The surface that this binder covered on TrpR, a bacterial protein of the YerC/YecD family, was mostly helical. It ran from an acidic patch, across a stretch of small serine, alanine and threonine side chains, to an arginine and a group of aromatic residues, and it also took in the start of the chain.

The target sequence was: MELEKQLQSKETRELARAILRLRNEEEALMFFRDLFTLEELADASRRWAVARMLEKKMTFDEIERKTGMSSATIARVNYWIHHGMGGYKLMLKRCS

The starting design, an 89-residue minibinder, was: SKKLARLARGGKWTRAELEEDLEDQIKDMGEFRADMNRYISWMASKAMKKTSSKKDKKAIRKEAKAKKKEVKKFVKEIVKMLKKMFAAQ

No binding measurements enter into what follows, and every structure and outcome is a prediction. Each round mutated the running best, which was replaced only when a variant ranked above it.

## Round 1: position 28

In predicted binding, p.Asp28Thr left the binder on par with the starting design, which remained the running best. Asp28, on binder helix 2, had only grazed target Thr73 and Arg76, so there was perhaps little to lose. The threonine could not be placed reliably.

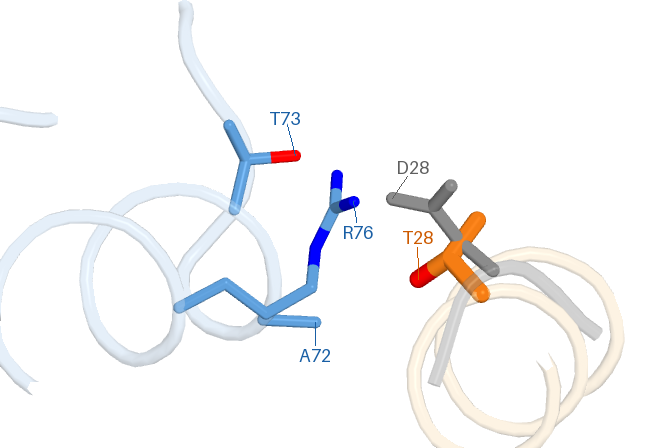
The p.Asp28Thr site, with the old side chain in gray, the new one in orange, and target Ala72, Thr73 and Arg76 in blue. In every panel, a dashed line is a polar contact in that particular model; a bond that most other predictions lack is treated as absent in the text.

## Round 2: position 71

The mutation p.Val71Ile was predicted to disfavor complex formation. Val71, on binder helix 3, had rested against target Tyr79. Isoleucine adds just one carbon, so the fit may already have been snug, though no dependable structure emerged to show this.

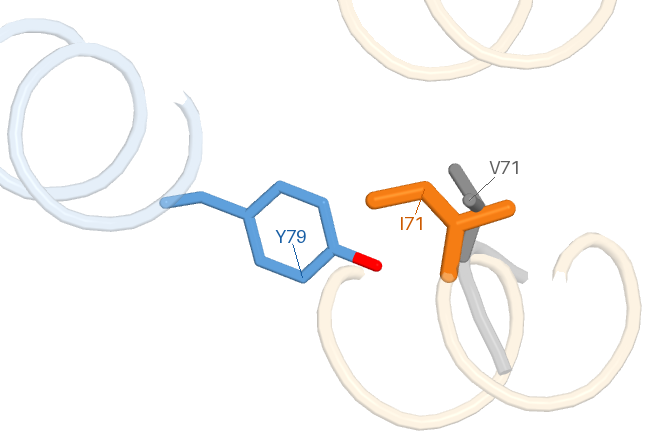
Binder p.Val71Ile beside target Tyr79.

## Round 3: position 32

Once p.Phe32Ser was in the sequence, expected affinity was lower. The ring of Phe32, on binder helix 2, had lain against target Arg76 and Tyr79. The serine's position was uncertain, but so small and polar a side chain could hardly have covered the same surface.

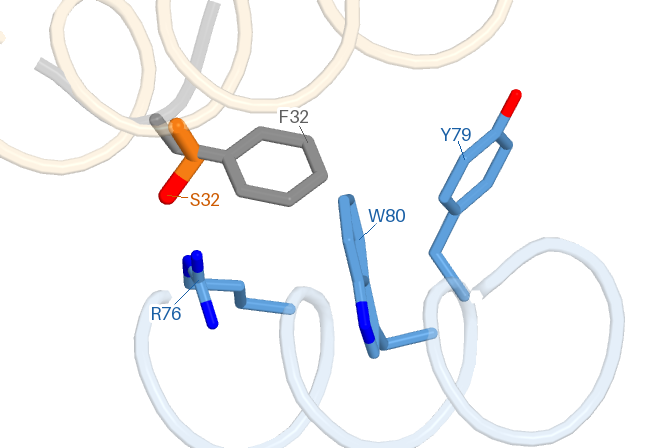
Binder p.Phe32Ser with target Arg76, Tyr79 and Trp80.

## Round 4: position 32

In modelled binding, p.Phe32Asp made the binder inferior to the running best. Aspartate could in principle pair with target Arg76, but no trustworthy arrangement was found. A complementary charge apparently did not make up for the ring's packing.

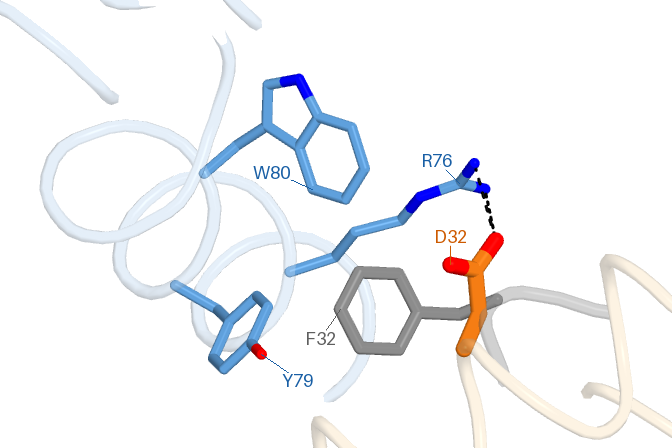
Target Arg76, Tyr79 and Trp80 around binder p.Phe32Asp.

## Round 5: positions 28 and 74

The pair p.Asp28Glu/p.Phe74Tyr was predicted to favor complex formation, and the variant became the running best. One carbon longer than aspartate, binder Glu28 packed against target Ala72, Thr73 and Arg76, hydrogen-bonded to the backbone and side chain of Thr73, and formed a salt bridge with Arg76.

Binder Tyr74 kept the phenylalanine's contacts with target Ala75 and Tyr79, adding hydrogen bonds to Asn78 and the Ala75 backbone. Binder Met29 lost touch with target Arg76. Both mutations brought polar groups within reach of partners, and neither can be credited alone.

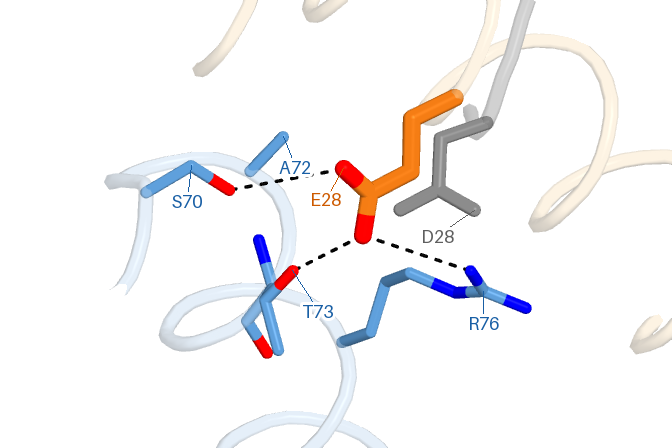
Binder p.Asp28Glu with target Ser70, Ala72, Thr73 and Arg76.

## Round 6: positions 46 and 74

With p.Lys46Met/p.Tyr74Lys in place, predicted affinity was far lower. Binder Lys46 had merely brushed target Gln8, whereas Tyr74 had engaged target Ala75, Asn78 and Tyr79. Losing the tyrosine seemed the likelier cause, but the mutations came together and the new geometry was unresolved.

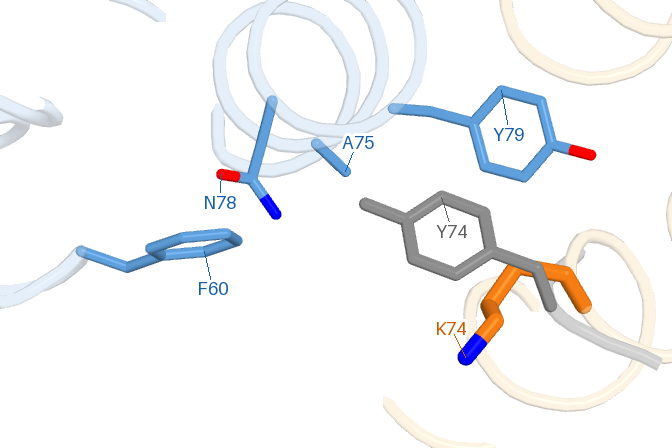
Binder p.Tyr74Lys with target Phe60, Ala75, Asn78 and Tyr79.

## Round 7: position 74

As a partner for the target, the p.Tyr74Met variant was computed to be far inferior to the running best. It yielded no reliable structure. Methionine is hydrophobic but has neither a flat ring nor a hydroxyl, which suggested that hydrophobicity alone was insufficient beside target Ala75 and Tyr79.

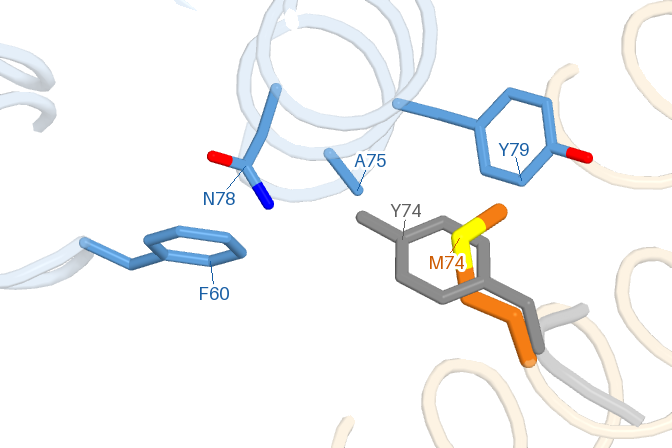
Target Phe60, Ala75, Asn78 and Tyr79 around binder p.Tyr74Met.

## Round 8: position 71

In the predictions, p.Val71Tyr strongly disfavored complex formation. The valine's contact with target Tyr79 gave way to an uncertain arrangement. Since isoleucine had fared badly and the bulkier tyrosine very badly, limited room was a reasonable inference.

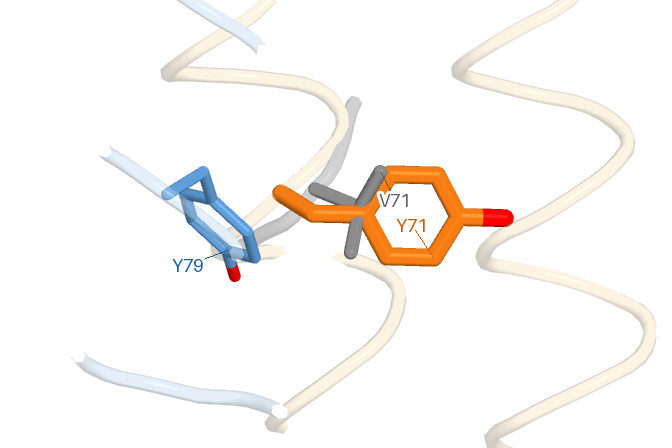
Binder p.Val71Tyr next to target Tyr79.

## Round 9: position 25

Once p.Gln25Asp was introduced, computed affinity fell. Gln25, on binder helix 2, had touched target Ser70 and Ala72 and hydrogen-bonded to the backbone of Ser71 and Ala72. Aspartate, shorter and lacking the amide's donor group, kept only the Ala72 contact.

Binder Glu28 also lost its salt bridge to target Arg76. New bridges from binder Lys3 to target Glu64 and from binder Asp35 to target Arg76 evidently did not compensate.

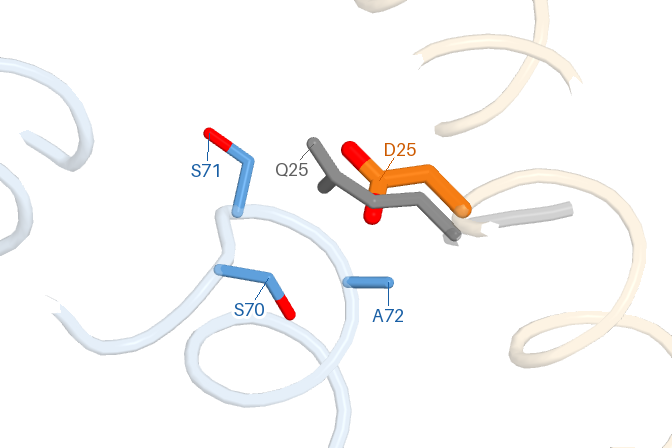
Binder p.Gln25Asp with target Ser70, Ser71 and Ala72.

## Round 10: positions 25, 42 and 78

In predicted binding, p.Gln25Asn/p.Trp42Tyr/p.Ile78Tyr put the binder below the running best. Binder Asn25 retained the backbone hydrogen bonds but no longer touched target Ser70. Binder Trp42 had spread over target Met1, Glu4, Leu7 and Gln8, while the smaller tyrosine met only Glu4 and Lys5.

Binder Tyr78 reached beyond target Ala75 to Phe60 and Ser71, hydrogen-bonding to the latter, but binder Glu28 lost packing and its salt bridge. The losses presumably outweighed the gains, although no single mutation could be blamed.

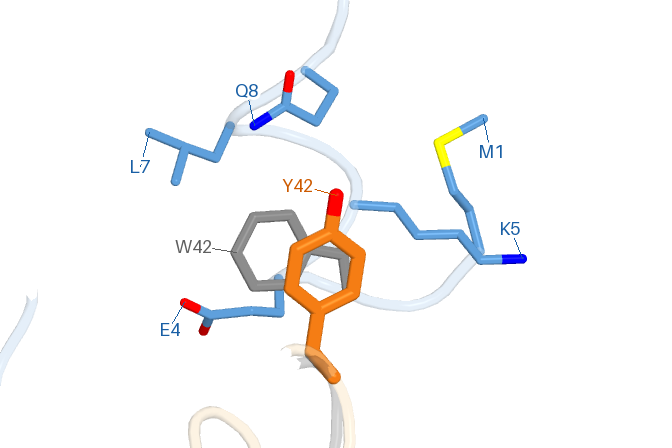
Binder p.Trp42Tyr with target Met1, Glu4, Lys5, Leu7 and Gln8.

## Round 11: position 38

The mutation p.Arg38Met was expected to leave complex formation essentially unaffected and was not kept. Both side chains only skimmed the target near Leu3 and Glu4, which probably explained why removing the charge mattered so little.

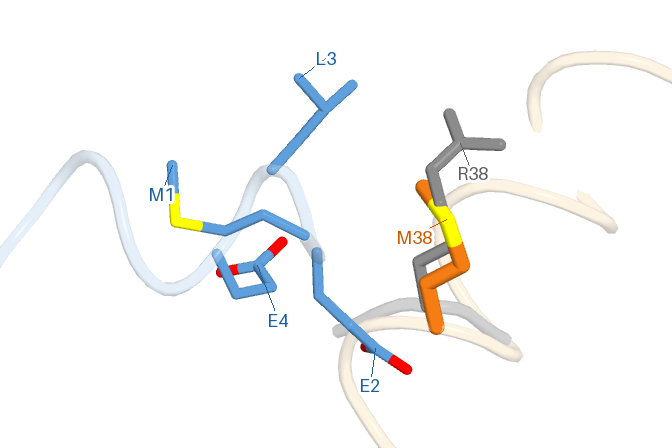
Binder p.Arg38Met with target Met1, Glu2, Leu3 and Glu4.

## Round 12: positions 42 and 82

With p.Trp42Gln/p.Leu82Asn in the sequence, modelled affinity dropped sharply. Binder Trp42 had covered the start of the target chain, while Leu82 had scarcely reached target Ser71. Neither polar replacement could be located with confidence. Loss of the broad indole ring was a plausible cause, though this variant did not isolate it.

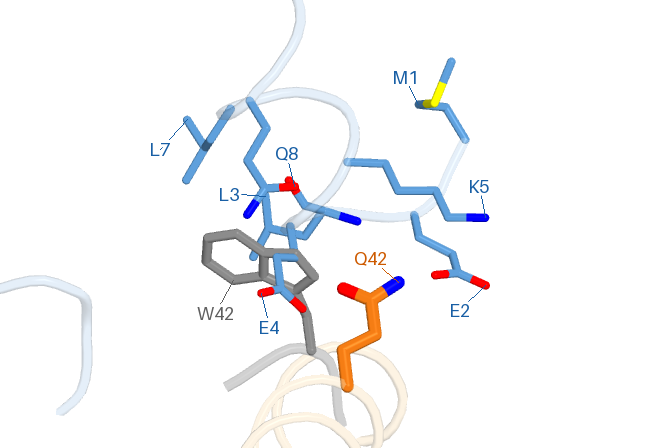
Binder p.Trp42Gln with target residues including Met1, Glu4, Leu7 and Gln8.

## Round 13: position 36

In computed binding, p.Met36Tyr made the binder superior to the running best, and it was carried forward. Like the methionine, Tyr36 on binder helix 2 packed against target Tyr79, Trp80 and His83, but it also hydrogen-bonded to the His83 backbone. Nearby, binder Phe32 gained contact with target Trp80, and the backbone of binder Val71 gained a hydrogen bond to target Tyr79. A rigid ring with a polar tip seemed to suit this aromatic cluster.

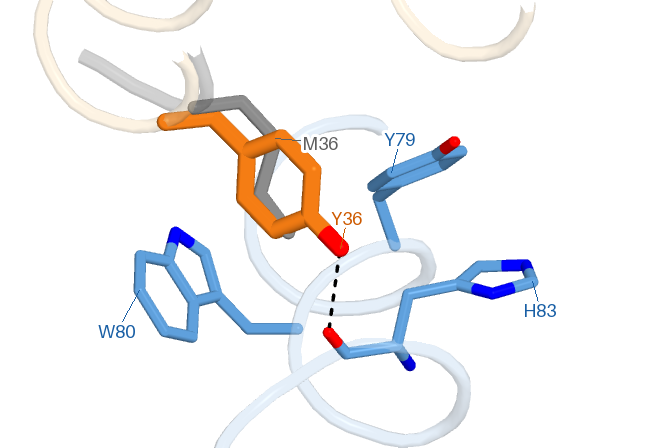
Binder p.Met36Tyr with target Tyr79, Trp80 and His83.

## Round 14: position 36

The mutation p.Tyr36Asn was predicted to weigh heavily against complex formation. Asparagine still touched target Tyr79 and Trp80 but lost His83 altogether, probably because it was too short. The hydrogen bond from binder Val71 disappeared too, as did the contact of binder Trp42 with target Leu7.

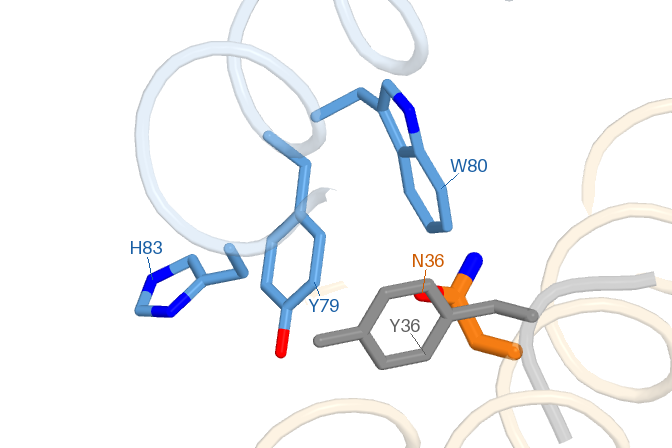
Target Tyr79, Trp80 and His83 around binder p.Tyr36Asn.

## Round 15: positions 35 and 39

Once p.Asp35Tyr/p.Tyr39Val was present, expected affinity was much lower. Binder Tyr39 had lain against target Trp80, Gly84 and Met85, hydrogen-bonding to the loop backbone at the latter two. Valine touched only target Glu4.

Binder Tyr35 replaced a marginal contact with packing against target Leu3 and Trp80 and a hydrogen bond to Glu4. These additions apparently could not offset losing hold of the loop, although the mutations were not tested separately.

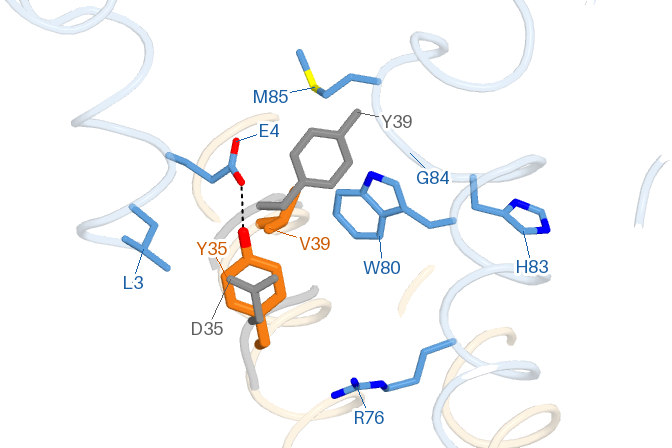
Binder p.Asp35Tyr/p.Tyr39Val with target residues including Leu3, Glu4, Trp80, Gly84 and Met85.

## Round 16: position 85

In predicted binding, p.Met85Lys lifted the binder above the running best, and it was retained. The binder's own Met85, late in helix 3, had made only glancing contact with target Ser71. Lysine hydrogen-bonded to that serine and formed salt bridges with target Asp61 and Glu64, so the gain likely came from bringing a positive charge to the acidic patch.

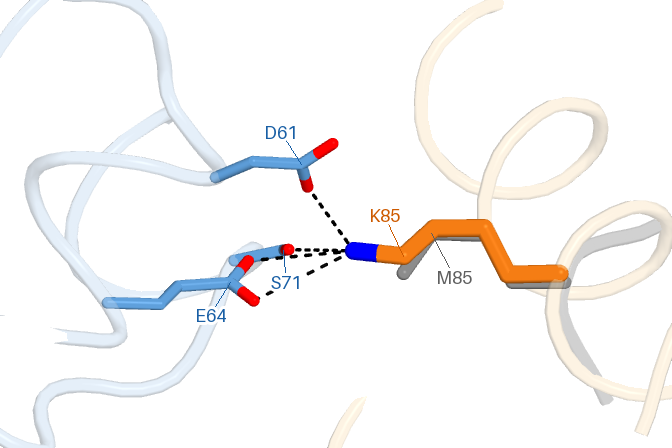
Binder p.Met85Lys with target Asp61, Glu64 and Ser71.

## Round 17: position 42

The mutation p.Trp42Lys was computed to disfavor complex formation. In the running best, the tryptophan lay across target Glu4, Lys5 and Gln8. Lysine kept only Glu4 and formed no salt bridge with it, suggesting that breadth mattered more here than charge.

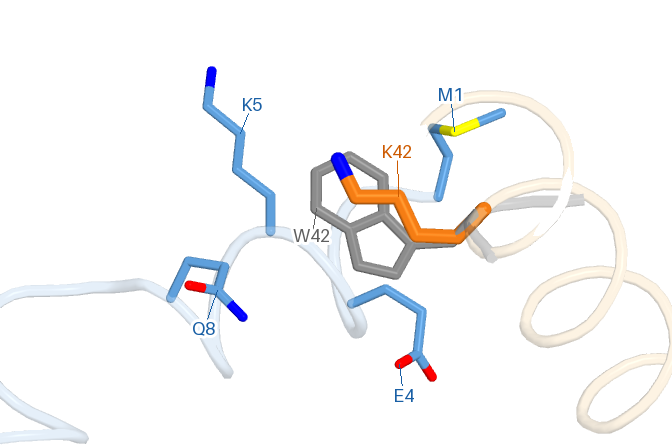
Binder p.Trp42Lys with target Met1, Glu4, Lys5 and Gln8.

## Round 18: positions 3, 45 and 70

With p.Lys3Arg/p.Ser45Tyr/p.Glu70Ala in the sequence, predicted affinity rose, and all three mutations were kept. Lys3, on binder helix 1, had lacked a steady partner. Arginine, with its broad guanidinium group, formed a salt bridge with target Glu64, hydrogen-bonded to the Gly68 backbone and leaned on Ser70. Binder Leu7 also settled against target Gly68.

Before and after, binder position 45 had no stable target contact and position 70 hardly met target Tyr79. The contacts therefore pointed to Arg3, but its share could not be separated.

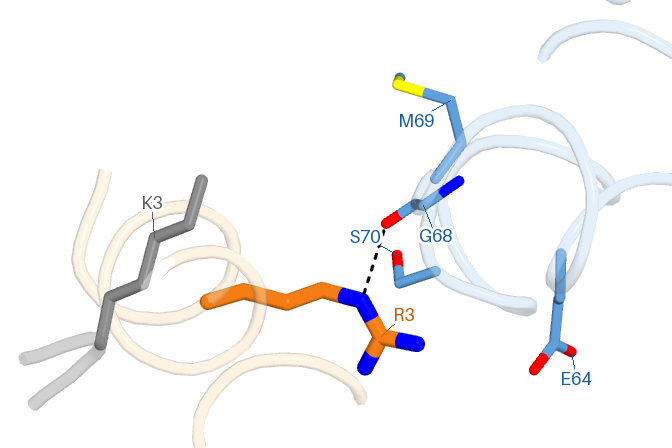
Binder p.Lys3Arg with target Glu64, Gly68, Met69 and Ser70, the old binder superimposed on the new pose.

## Round 19: position 32

In modelled binding, p.Phe32Gln left the binder far inferior to the running best. Glutamine stayed against target Arg76 and gained a hydrogen bond to the Ala72 backbone, but gave up Tyr79 and Trp80. Binder Tyr39 also lost its hydrogen bond to target Met85. As with serine and aspartate, a polar group seemed a poor exchange for aromatic packing.

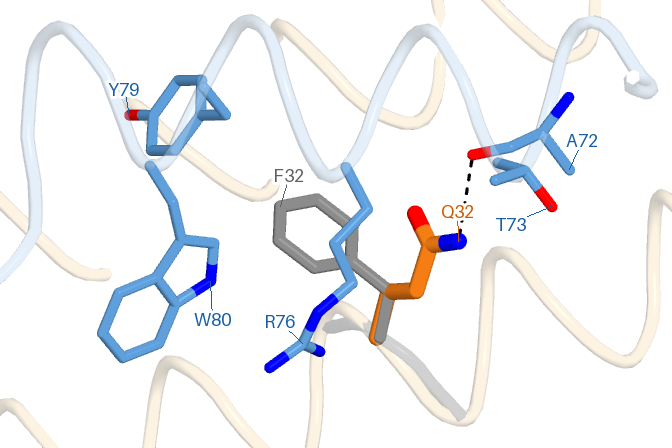
Binder p.Phe32Gln with target Ala72, Thr73, Arg76, Tyr79 and Trp80.

## The resulting design

The best design overall came from round 18 and ranked far above the start in predicted binding. It carried p.Lys3Arg/p.Asp28Glu/p.Met36Tyr/p.Ser45Tyr/p.Glu70Ala/p.Phe74Tyr/p.Met85Lys.

Its sequence was: SKRLARLARGGKWTRAELEEDLEDQIKEMGEFRADYNRYISWMAYKAMKKTSSKKDKKAIRKEAKAKKKAVKKYVKEIVKMLKKKFAAQ

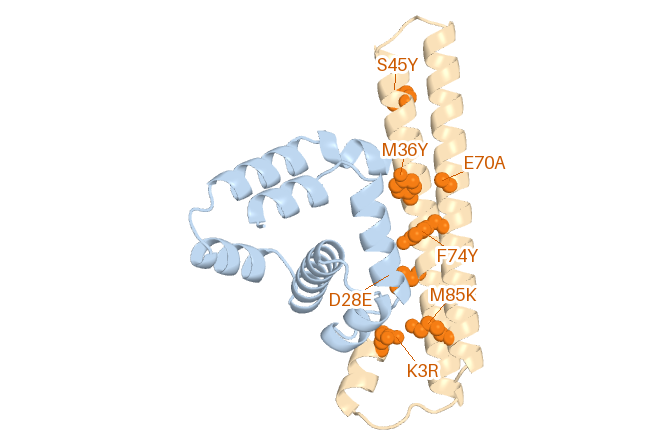
The whole final complex, with the target in pale blue, the binder in pale orange, and side chains that differ from the start as orange spheres.

The predictions favored an aromatic binder face around target Tyr79 and Trp80. Binder Phe32 supplied packing, while Tyr36, Tyr39 and Tyr74 combined packing with hydrogen bonds to the target backbone. Alongside them, the binder did best with a broad tryptophan at 42 and a compact valine at 71.

Elsewhere, the predictions favored long polar side chains that reached their partners: binder Gln25 for the backbone of target Ser71 and Ala72, binder Glu28 for target Thr73 and Arg76, and binder Lys85 and Arg3 for the acidic patch at target Asp61 and Glu64. The support for Glu28 and Arg3 came only from combined mutations.

The changes to avoid, on the same predicted evidence, were replacing the interface rings with non-aromatic side chains, enlarging binder position 71 and shortening position 25. Variants that gave up an established anchor ranked lower even when they gained contacts elsewhere.